# Side-chain swaps in a nanobody designed against a response regulator

Our target was a response regulator, with this sequence: MAEILVLDDVLDAVILVKKILTKQGHTVHTFTEEEQAIGFAGKNHIDLAILDIKLKKMSGIQVLEQLKKLNSTIKVIMLTGYPTIETAREAIELGAGEYCVKPIDKKELEAKVAEVLAR

The starting nanobody was: EVQLVESGGGLVQPGGSLTLSCAASGFPIRYLVAAWYRQAPGKKRELVAYINTSGKTDYMKSVKGRFTISRDNAKNSVYLQMNSLRAEDTAVYYCAAGLYRDDPATWGQGTLVTVSS

Predicted structure:
Amino acid sequence: MAEILVLDDVLDAVILVKKILTKQGHTVHTFTEEEQAIGFAGKNHIDLAILDIKLKKMSGIQVLEQLKKLNSTIKVIMLTGYPTIETAREAIELGAGEYCVKPIDKKELEAKVAEVLAR
Amino acid sequence: EVQLVESGGGLVQPGGSLTLSCAASGFPIRYLVAAWYRQAPGKKRELVAYINTSGKTDYMKSVKGRFTISRDNAKNSVYLQMNSLRAEDTAVYYCAAGLYRDDPATWGQGTLVTVSS
């Protein structure tokens, strides 16, 4: 029962994540544009953000940094098809709760979200 | 930069046991999948044991039931318990870790295990 923001520049990816997490009872707000996601988080309560790293205008690491500046209590999961040790280290240092590699199955996504929210 | 250092290799008699250790530094191992590989002289490097971030394991057929891979995230370490050792287990054993099962990002330098009378 959380307010979740999902940002990925691939429309099918945000639709799939929204379907999975809405079925779990969460309210899910999806974005494919970085600035719209950040703007929404500045005006609305968000418990958790799920961010892809490779985006069009900004990296998901930069989005993570900006979301934490807006509200340090927002929890973040990085969910990416382009993982590197360097981006994993950077995300963790900036306060990401988890760093997940695509593909992720439904049950693994549900479990990671539940775990991060319970912290 | 992730670095892996293996230890625990040595000379052991058939039927004996060894524990291999792999100490990771530079990155928390809890976010990585880990594996042990081995390479005997003149042979291809082969996957021996694998453990994912949730603790699920897999083993090559010839070691299943004799070897156990484990991880200790608090010590940033991965282990291979080797029991009932046989001469054909003689090899250099390598620790590997990465974000994907079949694409390790980093390897240790290896530790030699010799099983002989």
């Amino acid at each position: 029962m959380a307010e979740i923001l999902v940002l990925d520049d691939v429309l099918d990816a945000v639709i799939l994540v929204k379907k999975i997490l809405t079925k779990q009872g969460h309210t899910v707000h999806t974005f494919t544009e970085e600035e719209q996601a950040i703007g929404f988080a500045g005006k609305n309560h968000i418990d958790l953000a799920i961010l892809d790293i490779k985006l069009k205008k900004m990296s998901g690491i930069q989005v993570l940094e900006q979301l934490k500046k807006l509200n340090s209590t927002i929890k973040v999961i990085m969910l990416t098809g382009y993982p590197t040790i360097e981006t994993a280290r950077e995300a963790i240092e900036l306060g990401a709760g988890e760093y997940c590699v695509k593909p992720i199955d439904k049950k693994e996504l549900e479990a990671k979200v539940a775990e991060v929210l319970a912290r | 930069e992730v670095q892996l250092v293996e230890s625990g290799g040595g000379l052991v008699q058939p039927g004996g046991s060894l524990t291999l250790s792999c100490a990771a530094s530079g990155f928390p191992i809890r976010y990585l999948v880990a594996a042990w590989y081995r390479q005997a002289p003149g042979k291809k490097r082969e996957l021996v044991a694998y453990i994912n971030t949730s603790g699920k394991t897999d083993y090559m057929k010839s070691v299943k039931g004799r070897f156990t891979i484990s991880r200790d995230n608090a010590k940033n370490s991965v282990y291979l318990q080797m029991n009932s050792l046989r001469a054909e287990d003689t090899a250099v054993y390598y620790c590997a870790a990465g974000l994907y099962r079949d694409d390790p990002a980093t390897w240790g330098q290896g530790t030699l295990v010799t099983v002989s009378s």

Every structure and every effect on binding that follows came from computer prediction, and none was measured.

## Leu99Ile

Let's begin in the nanobody's CDR3 loop, counting residues sequentially along each chain, where Leu99Ile gave a predicted loss against the starting design. Leu99 had rested against the target's Pro83, Thr84 and Ile85, where a loop ran into a helix. With isoleucine, the nanobody could not be placed reliably, so there were no new contacts to read. Isoleucine is the same size as leucine but branches closer to the backbone, so shape may have mattered here.

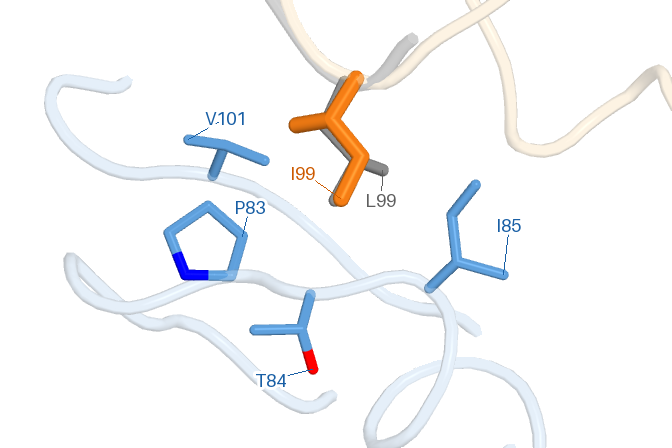
Leu99Ile, with the old side chain in gray, the new one in orange, and target residues Pro83, Thr84, Ile85 and Val101 in blue. Throughout, dashed lines are the polar contacts of just the one model drawn; the text goes by what most predictions agree on, which may be fewer bonds.

## Tyr31Met/Leu99Ile

The double mutant Tyr31Met/Leu99Ile also came out as a predicted loss against the start. Tyr31, in the nanobody's CDR1, had leaned on the target's Ile92, farther along the helix that Leu99 touched. The mutant's position on the target was uncertain. Because the isoleucine swap had already lost ground alone, we could say little about methionine itself. The start remained the best design so far.

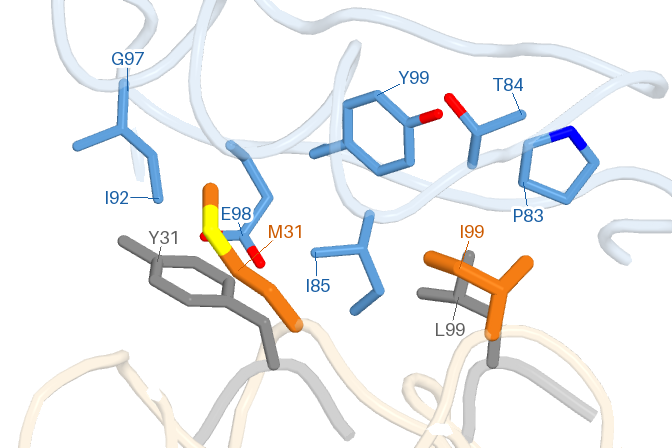
Tyr31Met/Leu99Ile, shown with target residues including Pro83, Ile85, Ile92 and Tyr99.

## Phe27Met

Elsewhere in CDR1, Phe27Met brought a predicted loss and was set aside. Phe27 had lain along one face of the target helix, against Ile85, Ala88, Arg89 and Ile92. No dependable complex emerged with methionine. Both side chains are hydrophobic, but a flexible chain probably covered that surface less well than a broad, rigid ring.

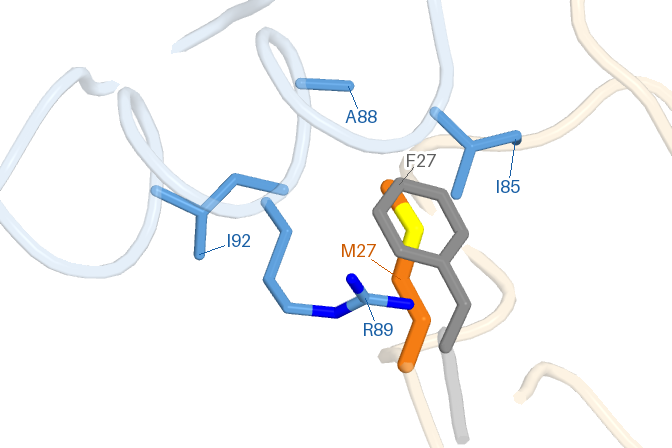
Phe27Met beside the target's Ile85, Ala88, Arg89 and Ile92.

## Ala105Val

Back in CDR3, Ala105Val produced a predicted gain. Alanine had only grazed the target's Ile85, whereas valine settled against it. The extra methyl groups plausibly buried more of a hydrophobic residue that the nanobody's Phe27 and Leu99 already touched. Away from the swap, Ser54 in CDR2 also came into contact with the target's Glu108. This mutant became the best design so far, and Val105 was carried forward.

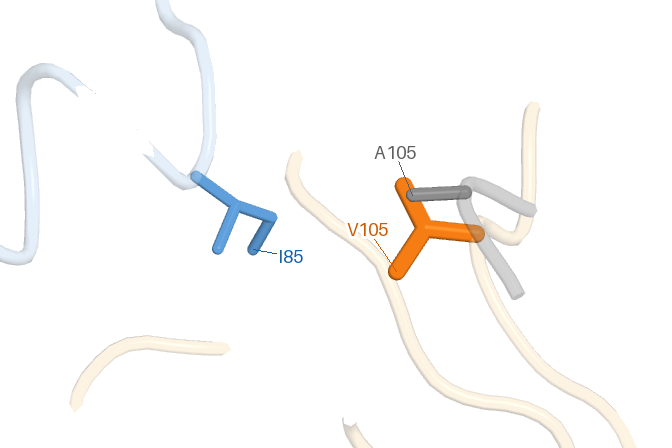
Ala105Val next to the target's Ile85.

## Phe27Glu

On that new background, Phe27Glu caused a large predicted loss. The ring had been covering the target's Ile85, Arg89 and Ile92, and the glutamate mutant found no convincing way to sit. You might have expected an acid to pair with Arg89. Any such attraction was apparently outweighed by losing the ring and putting a charge beside the isoleucines.

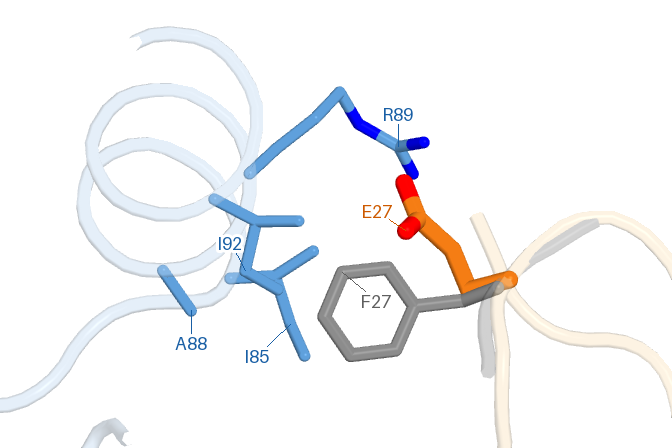
Phe27Glu, laid onto the earlier design's pose, with target residues Ile85, Ala88, Arg89 and Ile92.

## Leu99Ile alongside Val105

Leu99Ile came up again, now with Val105 present, and the predicted loss was large. Leucine had still been touching the target's Pro83, Thr84 and Ile85, and isoleucine again left the binding geometry unresolved. Valine's added contact with Ile85 evidently did not make up for the altered branching at position 99.

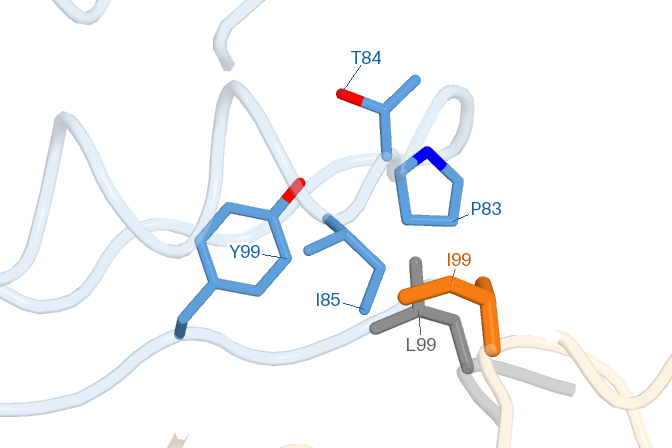
Leu99Ile with the target's Pro83, Thr84, Ile85 and Tyr99.

## Tyr31Arg

With Tyr31Arg, we saw a large predicted loss relative to the best design so far. Tyrosine had offered an aromatic surface to the target's Ile92, and where arginine would sit could not be established. A charged, flexible side chain was presumably a poor partner for that nonpolar spot.

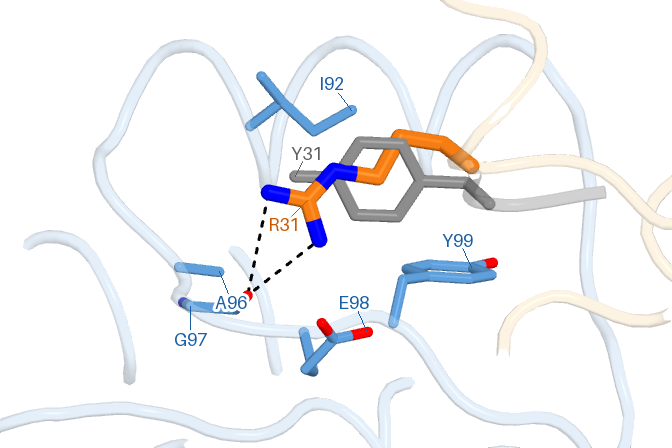
Tyr31Arg near target residues Ile92, Ala96, Gly97, Glu98 and Tyr99.

## Arg30Asn

One position earlier in CDR1, Arg30Asn led to a predicted loss. Arg30 had lived in mixed company, forming a salt bridge with the target's Glu98 while lying close to the target's positive Arg119. A short, neutral asparagine would remove both the attraction and the repulsion. The modelled complex was too uncertain to confirm this, but the result suggested that the bridge was worth its cost.

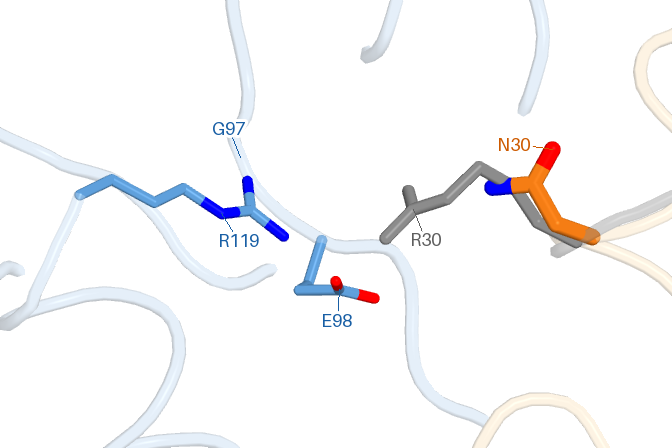
Arg30Asn with Gly97, Glu98 and Arg119 of the target.

## Phe27Tyr

What about adding a hydroxyl, as in Phe27Tyr? That gave a large predicted loss. Phenylalanine had fitted against the target's Ile85, Arg89 and Ile92, while the tyrosine mutant had no trustworthy placement. The hydroxyl may have lacked room, or been buried without a hydrogen-bond partner. Either way, keeping an aromatic ring was not enough.

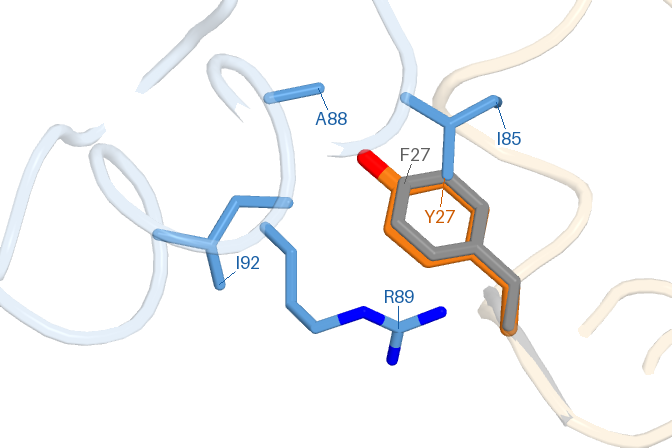
Phe27Tyr, superimposed on the earlier design's pose, beside target residues Ile85, Ala88, Arg89 and Ile92.

## Leu32Phe

The CDR1 swap Leu32Phe resulted in a large predicted loss. Leu32 had only brushed the target's Ile85, and the mutant offered no interpretable interface, so the contacts did not explain the size of the effect. Perhaps the bulkier ring disturbed the loop that carried Phe27 and Tyr31. The Ala105Val mutant was still the best design so far.

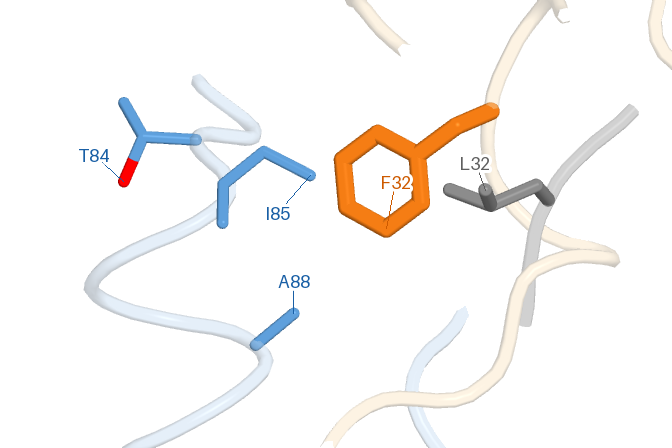
Leu32Phe near the target's Thr84, Ile85 and Ala88.

## Tyr100Arg

In CDR3, Tyr100Arg delivered a large predicted gain. Tyrosine had lain against the target's Pro83 and Val101 and hydrogen-bonded to the backbone of Gly81. Arginine kept all of that and also bonded to the backbone of the target's Lys102. Its build seemed to suit the site, with a hydrocarbon stem for the nonpolar residues and a tip that could donate hydrogen bonds to loop carbonyls.

Other contacts shifted too. The nanobody's Val2 met the target's Ile85, while its Glu1 lost a salt bridge to Arg89 and its Ser54 gave up both packing and a hydrogen bond with Glu108. Arg100 joined Val105 in the best design so far.

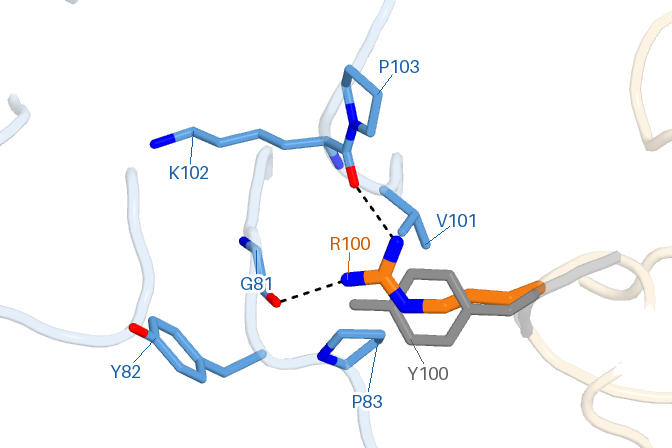
Tyr100Arg among target residues including Gly81, Pro83, Val101 and Lys102.

## Tyr31Ile/Arg100Phe

For Tyr31Ile/Arg100Phe, the outcome was a large predicted loss. One swap removed the ring that touched the target's Ile92, and the other replaced arginine with a side chain unable to hydrogen-bond to the target's Gly81 or Lys102. The resulting arrangement was doubtful, and since neither swap was tried alone, we could not divide the blame.

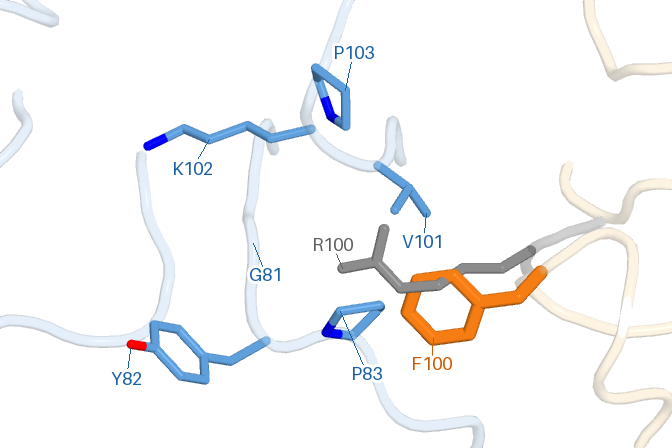
The Arg100Phe swap, with target residues including Gly81, Pro83, Val101 and Lys102.

## Ser54Gly/Arg100Tyr

Ser54Gly/Arg100Tyr likewise showed a large predicted loss, this time with an interface we could inspect. Serine had skimmed the target's Glu108 and Lys112, and glycine skimmed only Lys112. Tyrosine held on to the target's Gly81, Pro83 and Val101 but lacked the bond to Lys102, and the nanobody's Val2 slipped off Ile85. Undoing the earlier arginine swap was the likely main cause, although glycine could have contributed.

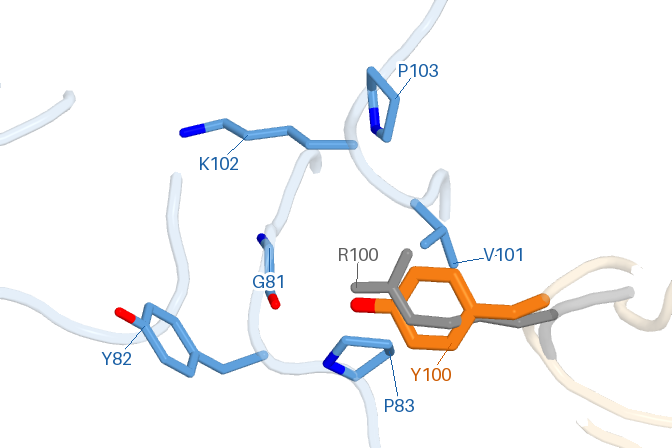
The Arg100Tyr swap beside the target's Gly81 to Pro83 and Val101 to Pro103.

## Arg100Gly

Removing the side chain altogether, in Arg100Gly, meant a predicted loss. The hydrogen bonds to the target's Gly81 and Lys102 disappeared along with the packing against Pro83 and Val101, and glycine made no lasting contact. Notice that this setback was smaller than the gap between arginine and tyrosine, even though tyrosine did touch the target. Contacts alone did not explain that order.

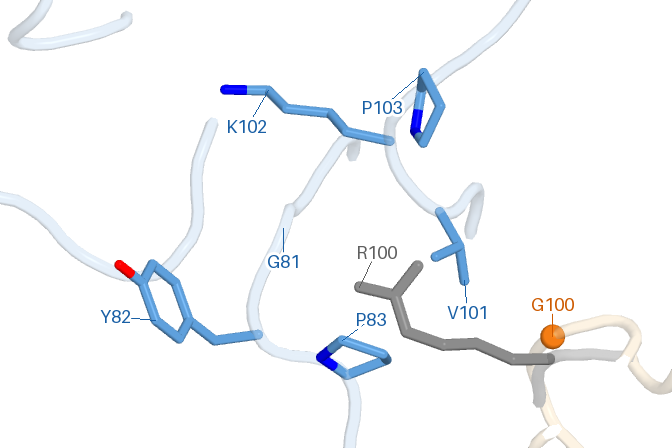
Arg100Gly, shown with target residues including Gly81, Pro83, Val101 and Lys102.

## Phe27Asp

Returning to CDR1, Phe27Asp registered a large predicted loss. Phenylalanine had spanned the target's Ile85, Ala88, Arg89 and Ile92, and with aspartate no clear binding mode appeared. As with glutamate, the likely trouble was a charged group on a mostly nonpolar helix face.

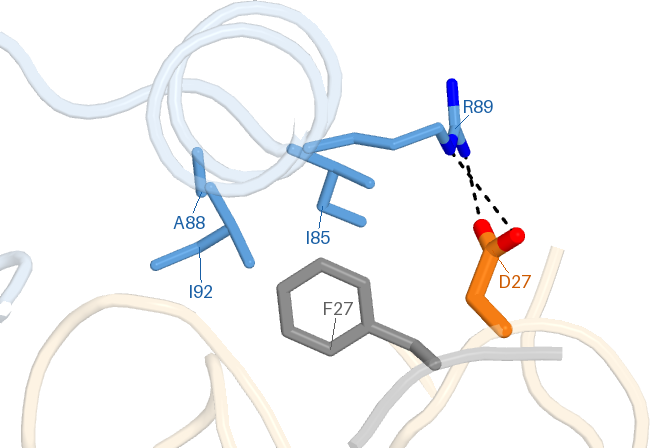
Phe27Asp with target residues Ile85, Ala88, Arg89 and Ile92.

## Leu32Thr

Leu32Thr ended in a large predicted loss, leaving the best design so far unchanged. Leucine's glancing contact with the target's Ile85 again offered little explanation, and the mutant's orientation was unsettled. A larger aromatic residue and a smaller polar one had now both fared badly, which suggested that leucine helped hold CDR1 in shape.

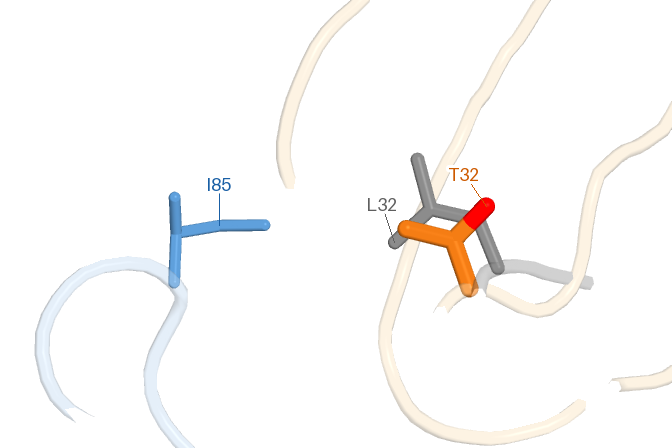
Leu32Thr and the target's Ile85.

## Ser54Leu/Leu99Phe

Pairing swaps in CDR2 and CDR3, Ser54Leu/Leu99Phe yielded a predicted gain, and both were kept. Where serine had hardly reached the target, Leu54 nestled against the helical residues Glu108, Ala111 and Lys112. Charged residues have hydrocarbon stems, and those, together with the alanine, could offer leucine a nonpolar seat.

Meanwhile, Phe99 retained leucine's contacts with the target's Pro83, Thr84, Ile85 and Tyr99 and extended to Ala88 and Val101. The ring appeared to fill the space between helix and strand more completely. Both swaps added packing, but neither was tested alone, so the gain belonged to the pair.

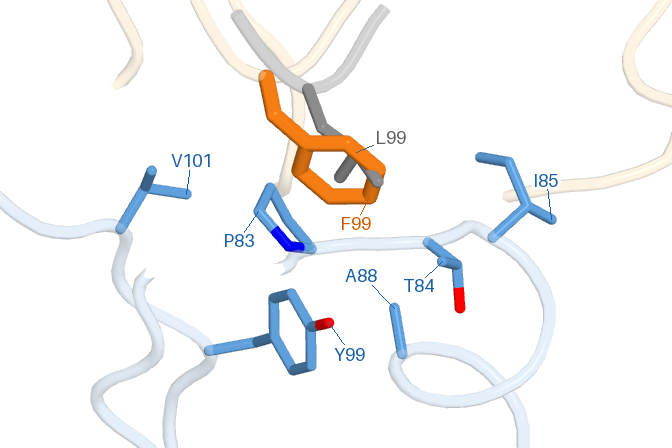
The Leu99Phe swap among the target's Pro83, Thr84, Ile85, Ala88, Tyr99 and Val101.

## Ser54Leu/Leu99Phe/Tyr100Arg/Ala105Val

The best design overall carried Ser54Leu/Leu99Phe/Tyr100Arg/Ala105Val. It showed a large predicted gain over the start, and its interface was modelled with confidence.

Its sequence was: EVQLVESGGGLVQPGGSLTLSCAASGFPIRYLVAAWYRQAPGKKRELVAYINTLGKTDYMKSVKGRFTISRDNAKNSVYLQMNSLRAEDTAVYYCAAGFRRDDPVTWGQGTLVTVSS

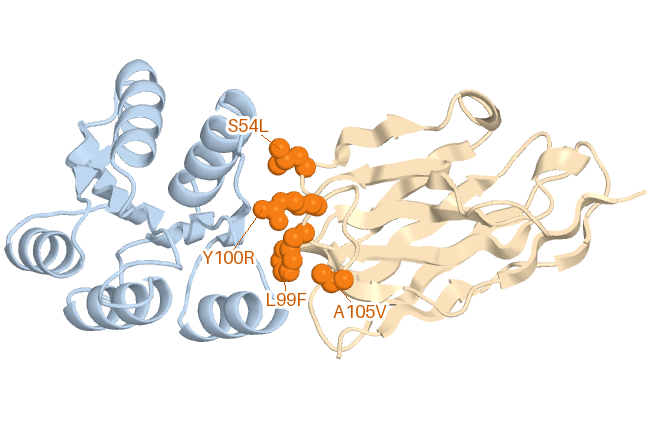
The whole final complex, with the target in pale blue, the nanobody in pale orange, and side chains that differ from the start as orange spheres.

So what did this target want from a binder? Above all, the predictions favored well-fitted hydrophobic cover for the target helix running from Ile85 to Ile92. The nanobody's Phe27 lay along it, Tyr31 met Ile92, and Val2, Phe99 and Val105 gathered around Ile85. Phe99 was favored in combination with Leu54, which covered a separate helical patch around the target's Ala111.

Around that center, the predictions favored arginine at nanobody position 100, reaching the target backbone at Gly81 and Lys102, and at position 30, pairing with the target's Glu98. In the final model, the nanobody's Glu1 again formed a salt bridge with the target's Arg89, Gly26 made a backbone hydrogen bond to the same residue, and Thr53 hydrogen-bonded to the target's Lys112, though none of these positions was varied.

As for what to avoid in the nanobody, the predictions argued against acids, tyrosine or methionine at 27, asparagine at 30, arginine at 31, isoleucine at 99, and tyrosine or glycine in place of Arg100. They also favored keeping Leu32, which scarcely met the target yet tolerated neither replacement.